Target, a methyltransferase type 12 domain-containing protein from Hypocreomycetidae: MAHDQADDDYVLGRDISDSIRHGCSLLDAQHLLWKLHNRYMLHPAIPKSDHMKIAEVGTGTGIWLFDLAQDLPDTVHRHGYDISPRQFPPEQLWTSNVKLRLMDSLRDPPEALHGKYDVVHLRMWASNLRTKDVKLVIRSVSKLLKPGGYIQWEEANLLNQDVRSVAGKDFEAQVNKLFVSAGIDYSWVTHLPLSLASCGMTIIEHNERQFSPGLIQIGTDTYLMALREILAGIKRTGSCTDHALLQTCEKGLDELAASRADGLVYNWGPVSLLAQKFCSARI

Starting binder: MKKKLLKKLLKLLKKLIKEFEKSGGDEKTKDKIMIVLILLAQVPPYADYISKLDEGSKQVMPMIINGRKYEVEIDAKADIKIIEVKD

Predicted structure:
Amino acid sequence: MAHDQADDDYVLGRDISDSIRHGCSLLDAQHLLWKLHNRYMLHPAIPKSDHMKIAEVGTGTGIWLFDLAQDLPDTVHRHGYDISPRQFPPEQLWTSNVKLRLMDSLRDPPEALHGKYDVVHLRMWASNLRTKDVKLVIRSVSKLLKPGGYIQWEEANLLNQDVRSVAGKDFEAQVNKLFVSAGIDYSWVTHLPLSLASCGMTIIEHNERQFSPGLIQIGTDTYLMALREILAGIKRTGSCTDHALLQTCEKGLDELAASRADGLVYNWGPVSLLAQKFCSARI
Amino acid sequence: MKKKLLKKLLKLLKKLIKEFEKSGGDEKTKDKIMIVLILLAQVPPYADYISKLDEGSKQVMPMIINGRKYEVEIDAKADIKIIEVKD
């Protein structure tokens, strides 16, 4: 079989714009949670200059790029790429230094974009990226980067959550069975620093610290919202043939939503990474 | 040099795993295990680089793991030191 494109076995479907994408409100809430957790939008170790170029792949609503504009001079150009334009705000709302464009990050970028960017940002690819495709994305991003440019990547490792209440732990066990049945493997997030290193990146920072107590309720709420969208995606794509397990998980989610006041915690496995592309002049 | 560096990294990894188990899961030891796994993913380029080092020279690589700062030293003999930097 010829494979010159992404396979149709993604949980949320090949066409993310038509499958269950996390809603714009959820994407914006996740952005605020990451900002509060990390206390930065652009990693402080990244050198700033008035003429730097920043890309985000999988940009969604573009919220990270637009919010970042408040911290950087208008001379800094910001480009957002996504396979679908459906979550982009109307073009009249783009600032002059932000452009949003279509691109499939599982493929090599156009040659005109090679070596253009000082920074490429990725965030929250976990439900949309298969383990076998992780290195394809890294290589695509590496071609976008200047020598010595940076990858900044934030993810949730949903197999490594700190879950509290008996009901929460019991439900997590059922959801993990569902993920296995649906062919969803979040373990690539655990191995992400190794994948980056094997693709020629120098790891500058790797951080797996859990959300602080003040962020736990936001983290729990956004997880439950995201899980509902993941379950709907599994149902629509037919990726899980165990229909009874899927129904059990759907009912369990409804029950947990009712028990949020009873000490329910889903503290994601947040992962923040900064990596740097080799510059041959240094090595 | 590739085989030498790989052997020393695997030996260090085994030592760190034993320390992690004896400590009941010490977080700093866990950080060092991650650092060694990262180095194992890059043996060929590091082996090439250290084969070109003068005797007595070393490569120093800063890393931040879970908010703790480390300097990773690899010398011309492929000896590895992982040093937490407090300041």

All structures and binding outcomes here are computed predictions, not experimental measurements.

## Round 1

The edit is Asn66 to Met, in a binder loop. Asn66 pairs its backbone with target His206 and hydrogen-bonds to the backbone of target Glu208. Predicted affinity decreases, and the starting design remains the running best. Methionine keeps the pairing and lies against target Asn207 and Glu208, while binder Ile38 loses contact with target Pro193. The missing bond to Glu208 is a likely cause.

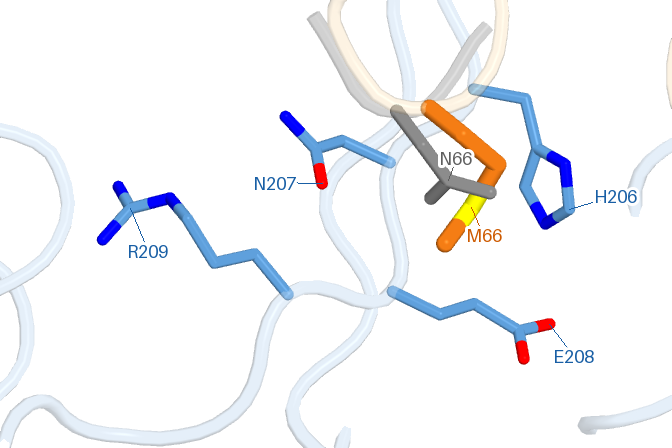
Asn66 to Met, with the old side chain gray, the new one orange and target His206, Asn207, Glu208 and Arg209 blue. The close-ups each come from a single predicted structure, whose polar contacts are dashed; some don't hold up in repeat predictions, and the text doesn't count them.

## Round 2

Asn66 to Phe replaces the same hydrogen-bonding amide with an aromatic ring. The edit is predicted to be strongly deleterious and is dropped. Phenylalanine contacts target His206 and Glu208, and binder Gly67 gains a backbone bond to His206. Binder Met34 shifts from target Pro193 to Leu194, and binder Ile38 also leaves Pro193. Both replacements suggest that nonpolar contact cannot substitute for the bond to Glu208.

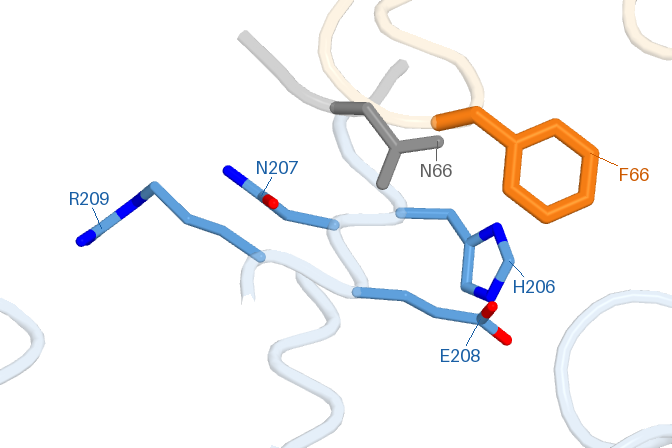
Asn66 to Phe, beside target His206 through Arg209.

## Round 3

Gln42 to Asn is combined with Ile64 to Phe. Gln42, in the binder's second helix, hydrogen-bonds to the backbones of target Ala197 and Met201. Ile64, in its first strand, pairs with the backbones of target Ile204 and His206 and rests against Glu205.

Predicted affinity decreases, and neither edit is kept. Phe64 preserves the strand contacts, whereas Asn42 bonds to Ala197 but not Met201. The shorter amide may lack the necessary reach, although the edits are not tested separately.

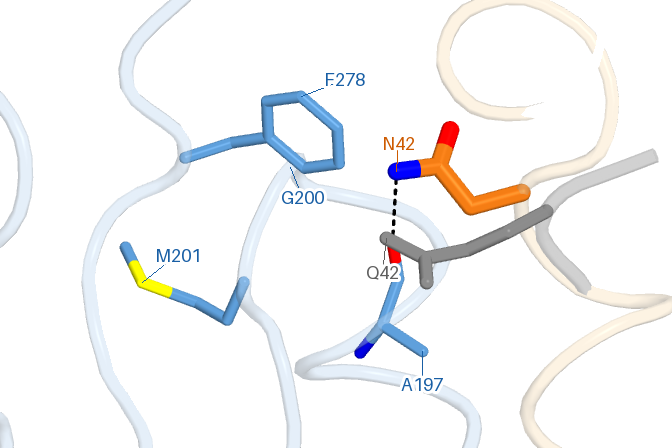
Gln42 to Asn, with target Ala197, Gly200, Met201 and Phe278.

## Round 4

The binder receives Asp54 to Ser in its third helix and Met63 to Ile in its first strand. Asp54 has no persistent target contact, and Met63 only grazes target Ile203 and Ile204. The pair is predicted to be beneficial and enters the running best.

Ile63 now sits against Ile203, while Ser54 stays off the interface. A beta-branched side chain suits a strand and may improve hydrophobic packing here, but the gain cannot be assigned to either edit alone.

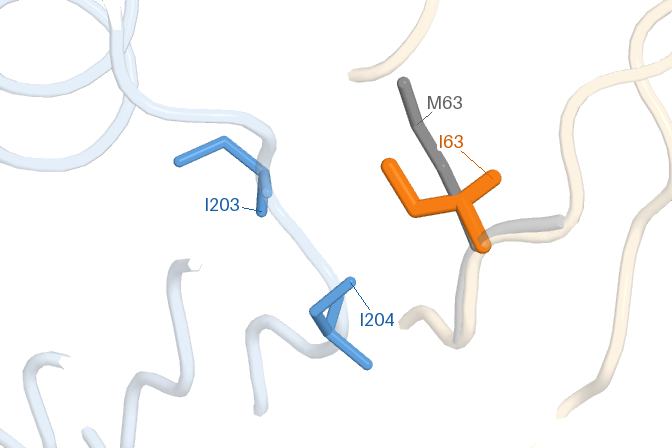
Met63 to Ile, beside target Ile203 and Ile204.

## Round 5

Ile64 to Val shortens the binder side chain lying against target Glu205. The edit is predicted to be neutral and is not retained. Valine preserves that contact and the strand pairing, although binder Tyr49 loses target Ile283. Isoleucine's extra carbon appears dispensable.

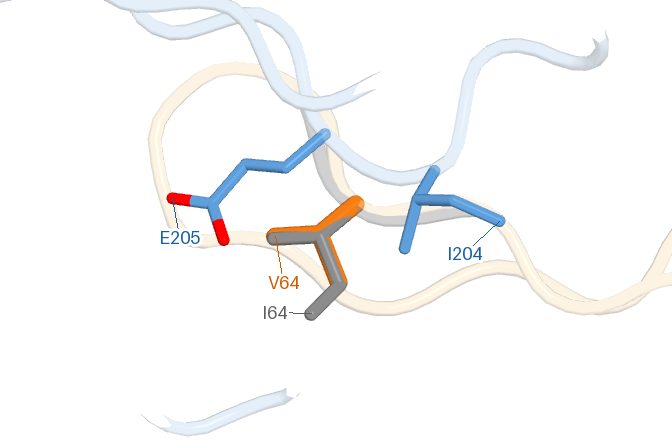
Ile64 to Val, with target Ile204 and Glu205.

## Round 6

Met34 to Phe and Leu37 to Trp both alter the binder's second helix. In the running best, Met34 touches target Pro193 and His206, and Leu37 touches target Leu194. Predicted affinity decreases sharply, and both edits are discarded.

The rings keep those partners. Binder Ile38 gains contact with target Leu194 and Ala197, and binder Pro45 with target Phe278, but binder Gln42 loses its hydrogen bond to Ala197. The combined bulk may shift how the helix sits.

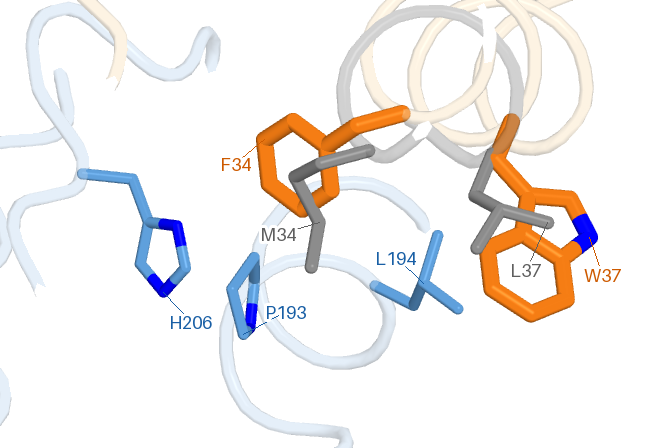
Met34 to Phe and Leu37 to Trp, with target Pro193, Leu194 and His206.

## Round 7

Ala41 to Leu, in the binder's second helix, accompanies Ile64 to Val. Ala41 contacts target Ala197, and Ile64 contacts target Glu205. Together the edits are predicted to be deleterious, so the running best stands.

Leu41 reaches target Leu194, Ala197 and Ser198, while binder Met34 gains Leu194 and binder Ile38 loses target Pro193. Because Val64 alone is neutral, leucine is the likely cause, perhaps by crowding a closely fitted helix.

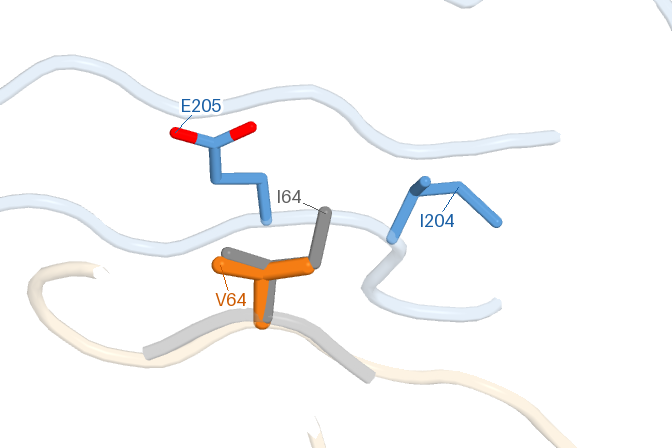
Ile64 to Val, next to target Ile204 and Glu205.

## Round 8

Gln42 to Glu places a negative charge on the binder side chain that bonds to the backbones of target Ala197 and Met201. Predicted affinity decreases greatly, and the edit is dropped. The variant cannot be placed reliably on the target, so its contacts are unknown. Glutamate lacks the amide's hydrogen-bond donor and would plausibly be repelled by backbone carbonyl oxygens.

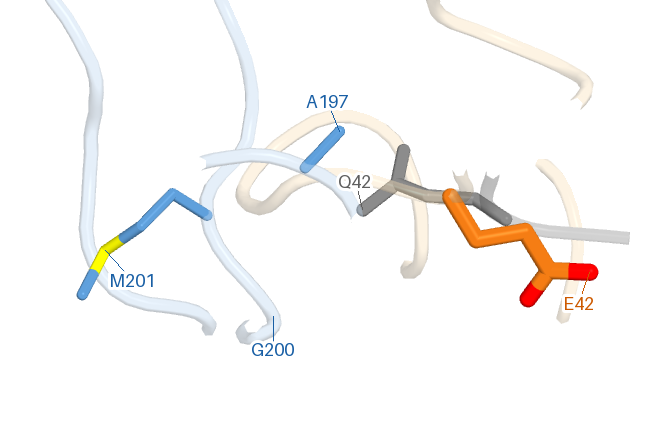
Gln42 to Glu, overlaid on the earlier design's pose, with target Ala197, Gly200 and Met201.

## Round 9

Ala41 to Ser adds a hydroxyl where the binder meets target Ala197. Predicted affinity is essentially unchanged, and alanine stays. Serine touches target Ala197 and Ser198 and is probably small enough to fit without strain.

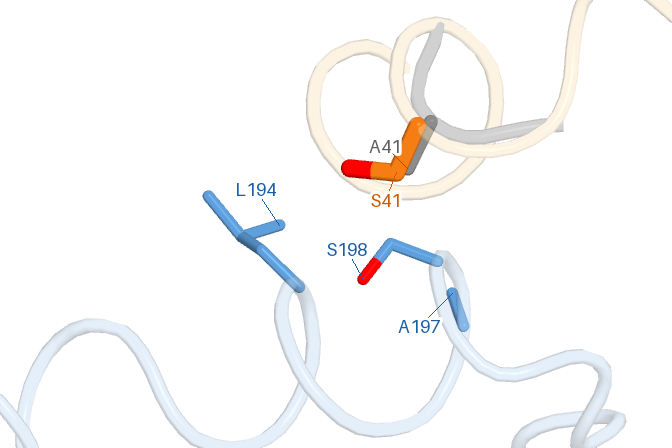
Ala41 to Ser, with target Leu194, Ala197 and Ser198.

## Round 10

Met34 to Tyr changes the binder residue resting on target Pro193 and His206. This edit is predicted to be strongly deleterious and is not kept. The modelled arrangement is too uncertain to assign contacts. A rigid ring may fit less well than flexible methionine, which would also agree with round 6.

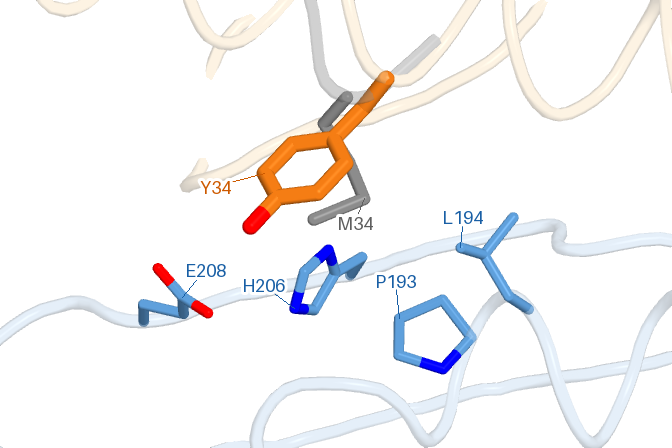
Met34 to Tyr, with target Pro193, Leu194, His206 and Glu208.

## Round 11

Leu37 to Tyr enlarges the binder side chain facing target Leu194. Predicted affinity decreases, and leucine is retained. Tyrosine still touches Leu194, so the contacts do not explain the loss.

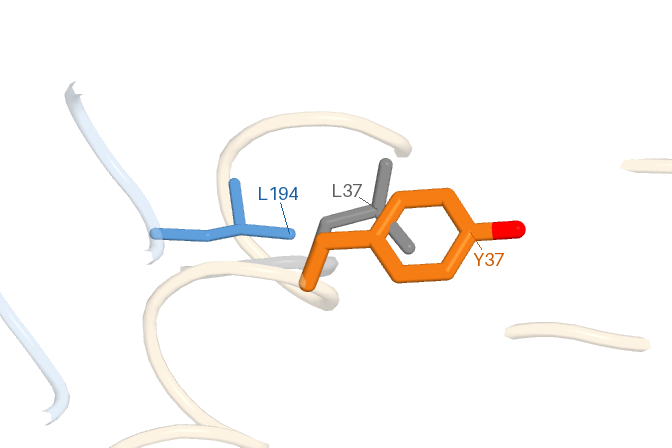
Leu37 to Tyr, beside target Leu194.

## Round 12

The edit is Tyr49 to Gln, in the binder's third helix, where tyrosine contacts the target's terminal Ile283. Predicted affinity increases, and Gln49 joins Ser54 and Ile63 in the running best. Glutamine lies against target Phe278 instead. The slimmer side chain may let this part of the binder settle nearer the main site.

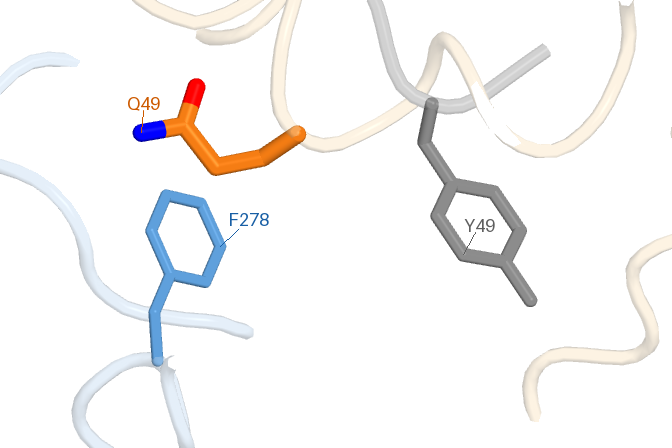
Tyr49 to Gln near target Phe278, with the old binder overlaid on the new pose.

## Round 13

Ala41 to Ser is paired with Pro45 to Met. Binder Ala41 now contacts target Leu194, and Pro45, in the loop after the second helix, contacts target Ser198. The combination is predicted to be deleterious and is discarded.

Ser41 only brushes the target, and Met45 makes no lasting contact. Serine's earlier neutrality points toward the proline replacement, although that result comes from a different running best.

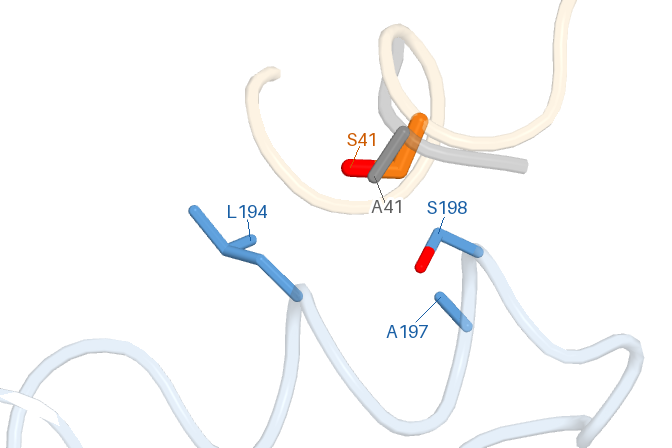
Ala41 to Ser, near target Leu194, Ala197 and Ser198.

## Round 14

Pro45 to Leu changes only the binder's loop proline, which rests on target Ser198. Predicted affinity decreases, and proline stays. Leucine loses Ser198 and merely skims target Phe278. As with methionine, the loop may miss the shape imposed by proline's ring.

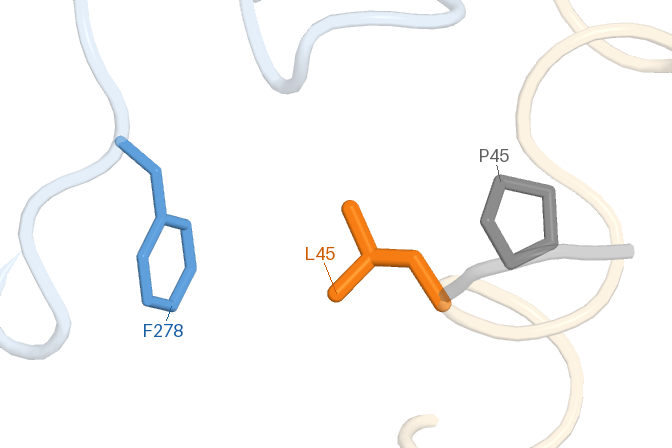
Pro45 to Leu near target Phe278, with the old binder overlaid on the new pose.

## Round 15

Ile64 to Tyr and Ile65 to His alter adjacent positions in the binder's strand. Ile64 pairs with target Ile204 and His206 and touches Glu205, while Ile65 has marginal contact with His206. Predicted affinity decreases steeply, and neither edit is carried forward.

Tyr64 keeps the existing contacts and His65 lies against His206, so no lost contact accounts for the result. Removing neighboring beta-branched residues may destabilize the strand or its packing within the binder.

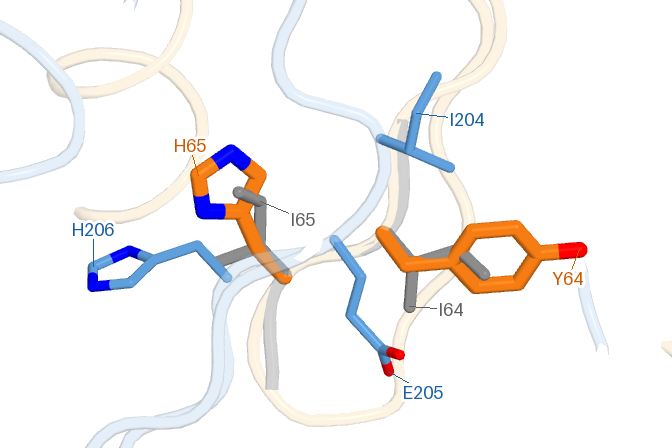
Ile64 to Tyr and Ile65 to His, with target Ile204, Glu205 and His206.

## Round 16

Phe20 to Tyr modifies the binder's first helix at a position without sustained target contact. The edit is predicted to be deleterious and is dropped. Tyrosine also stays clear of the target, so the effect may be indirect, perhaps through the hydroxyl disturbing the binder's fold.

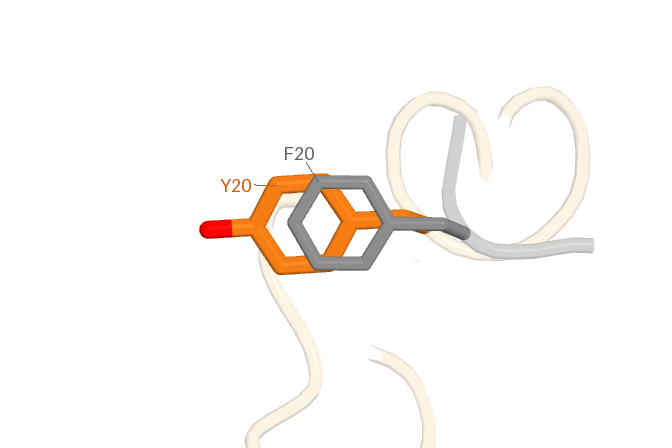
Phe20 to Tyr, with no target residue near enough to show.

## Round 17

Ala41 to Ser is combined with Ser57 to Glu. Binder Ala41 touches target Leu194, while Ser57 lies in a binder loop with no stable target partner. The pair is predicted to be neutral, leaving the running best unchanged. Ser41 keeps the Leu194 contact and Glu57 gains none, consistent with a largely unaltered interface.

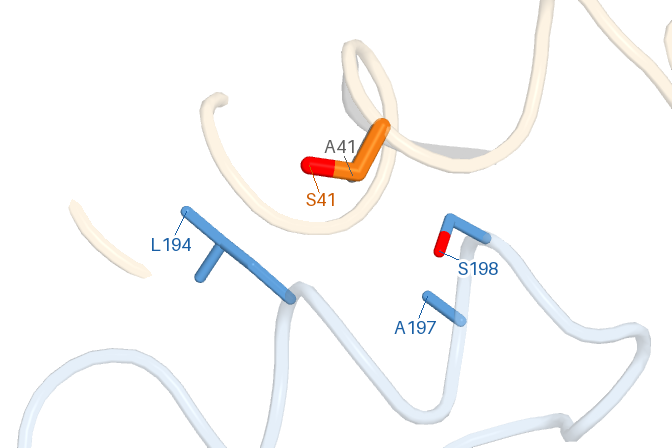
Ala41 to Ser, alongside target Leu194, Ala197 and Ser198.

## Overall best design

The best design comes from round 12 and carries Asp54 to Ser, Met63 to Ile and Tyr49 to Gln. Its predicted affinity is far higher than the starting binder's, and its interface is modelled with confidence.

Final sequence: MKKKLLKKLLKLLKKLIKEFEKSGGDEKTKDKIMIVLILLAQVPPYADQISKLSEGSKQVMPIIINGRKYEVEIDAKADIKIIEVKD

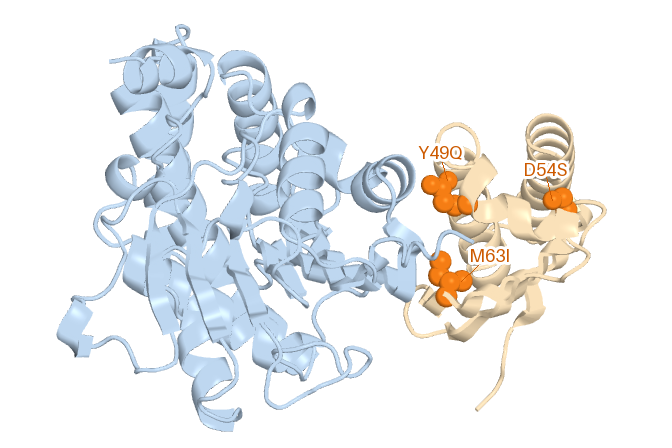
The final complex, with the target pale blue, the binder pale orange and side chains that differ from the start as orange spheres.

## What the predictions favor

The predictions favor a binder strand that pairs with the target backbone at Ile204 and His206. Binder position 64 supplies this pairing and accepts isoleucine or valine, while binder Ile63, introduced alongside Ser54, covers target Ile203. Binder position 66 extends the pairing and favors asparagine, which bonds to the backbone of target Glu208, over methionine or phenylalanine.

Along the binder's second helix, nonaromatic hydrophobic side chains are preferred: Met34 against target His206, Leu37 against Leu194, and Ile38 against Pro193 and Ile203. Binder position 41 favors a small residue, alanine or serine. Position 42 favors glutamine, whose neutral amide reaches the backbone of target Met201.

Beyond that helix, binder Pro45 meets target Ser198, and binder Gln49, preferred over tyrosine, meets target Phe278. Binder Tyr46 contacts target Ser198 through Gly200 and Phe278 and bonds to the Gly200 backbone, although no edit tests its importance.

The clearest predicted liabilities in the binder are glutamate at 42, tyrosine at 34 and phenylalanine at 66, followed by tyrosine at 20 or 37 and replacement of Pro45. Designs with aromatic residues at 64 also fare worse, though always alongside another edit. Larger side chains often add contacts on this surface while predicted affinity decreases.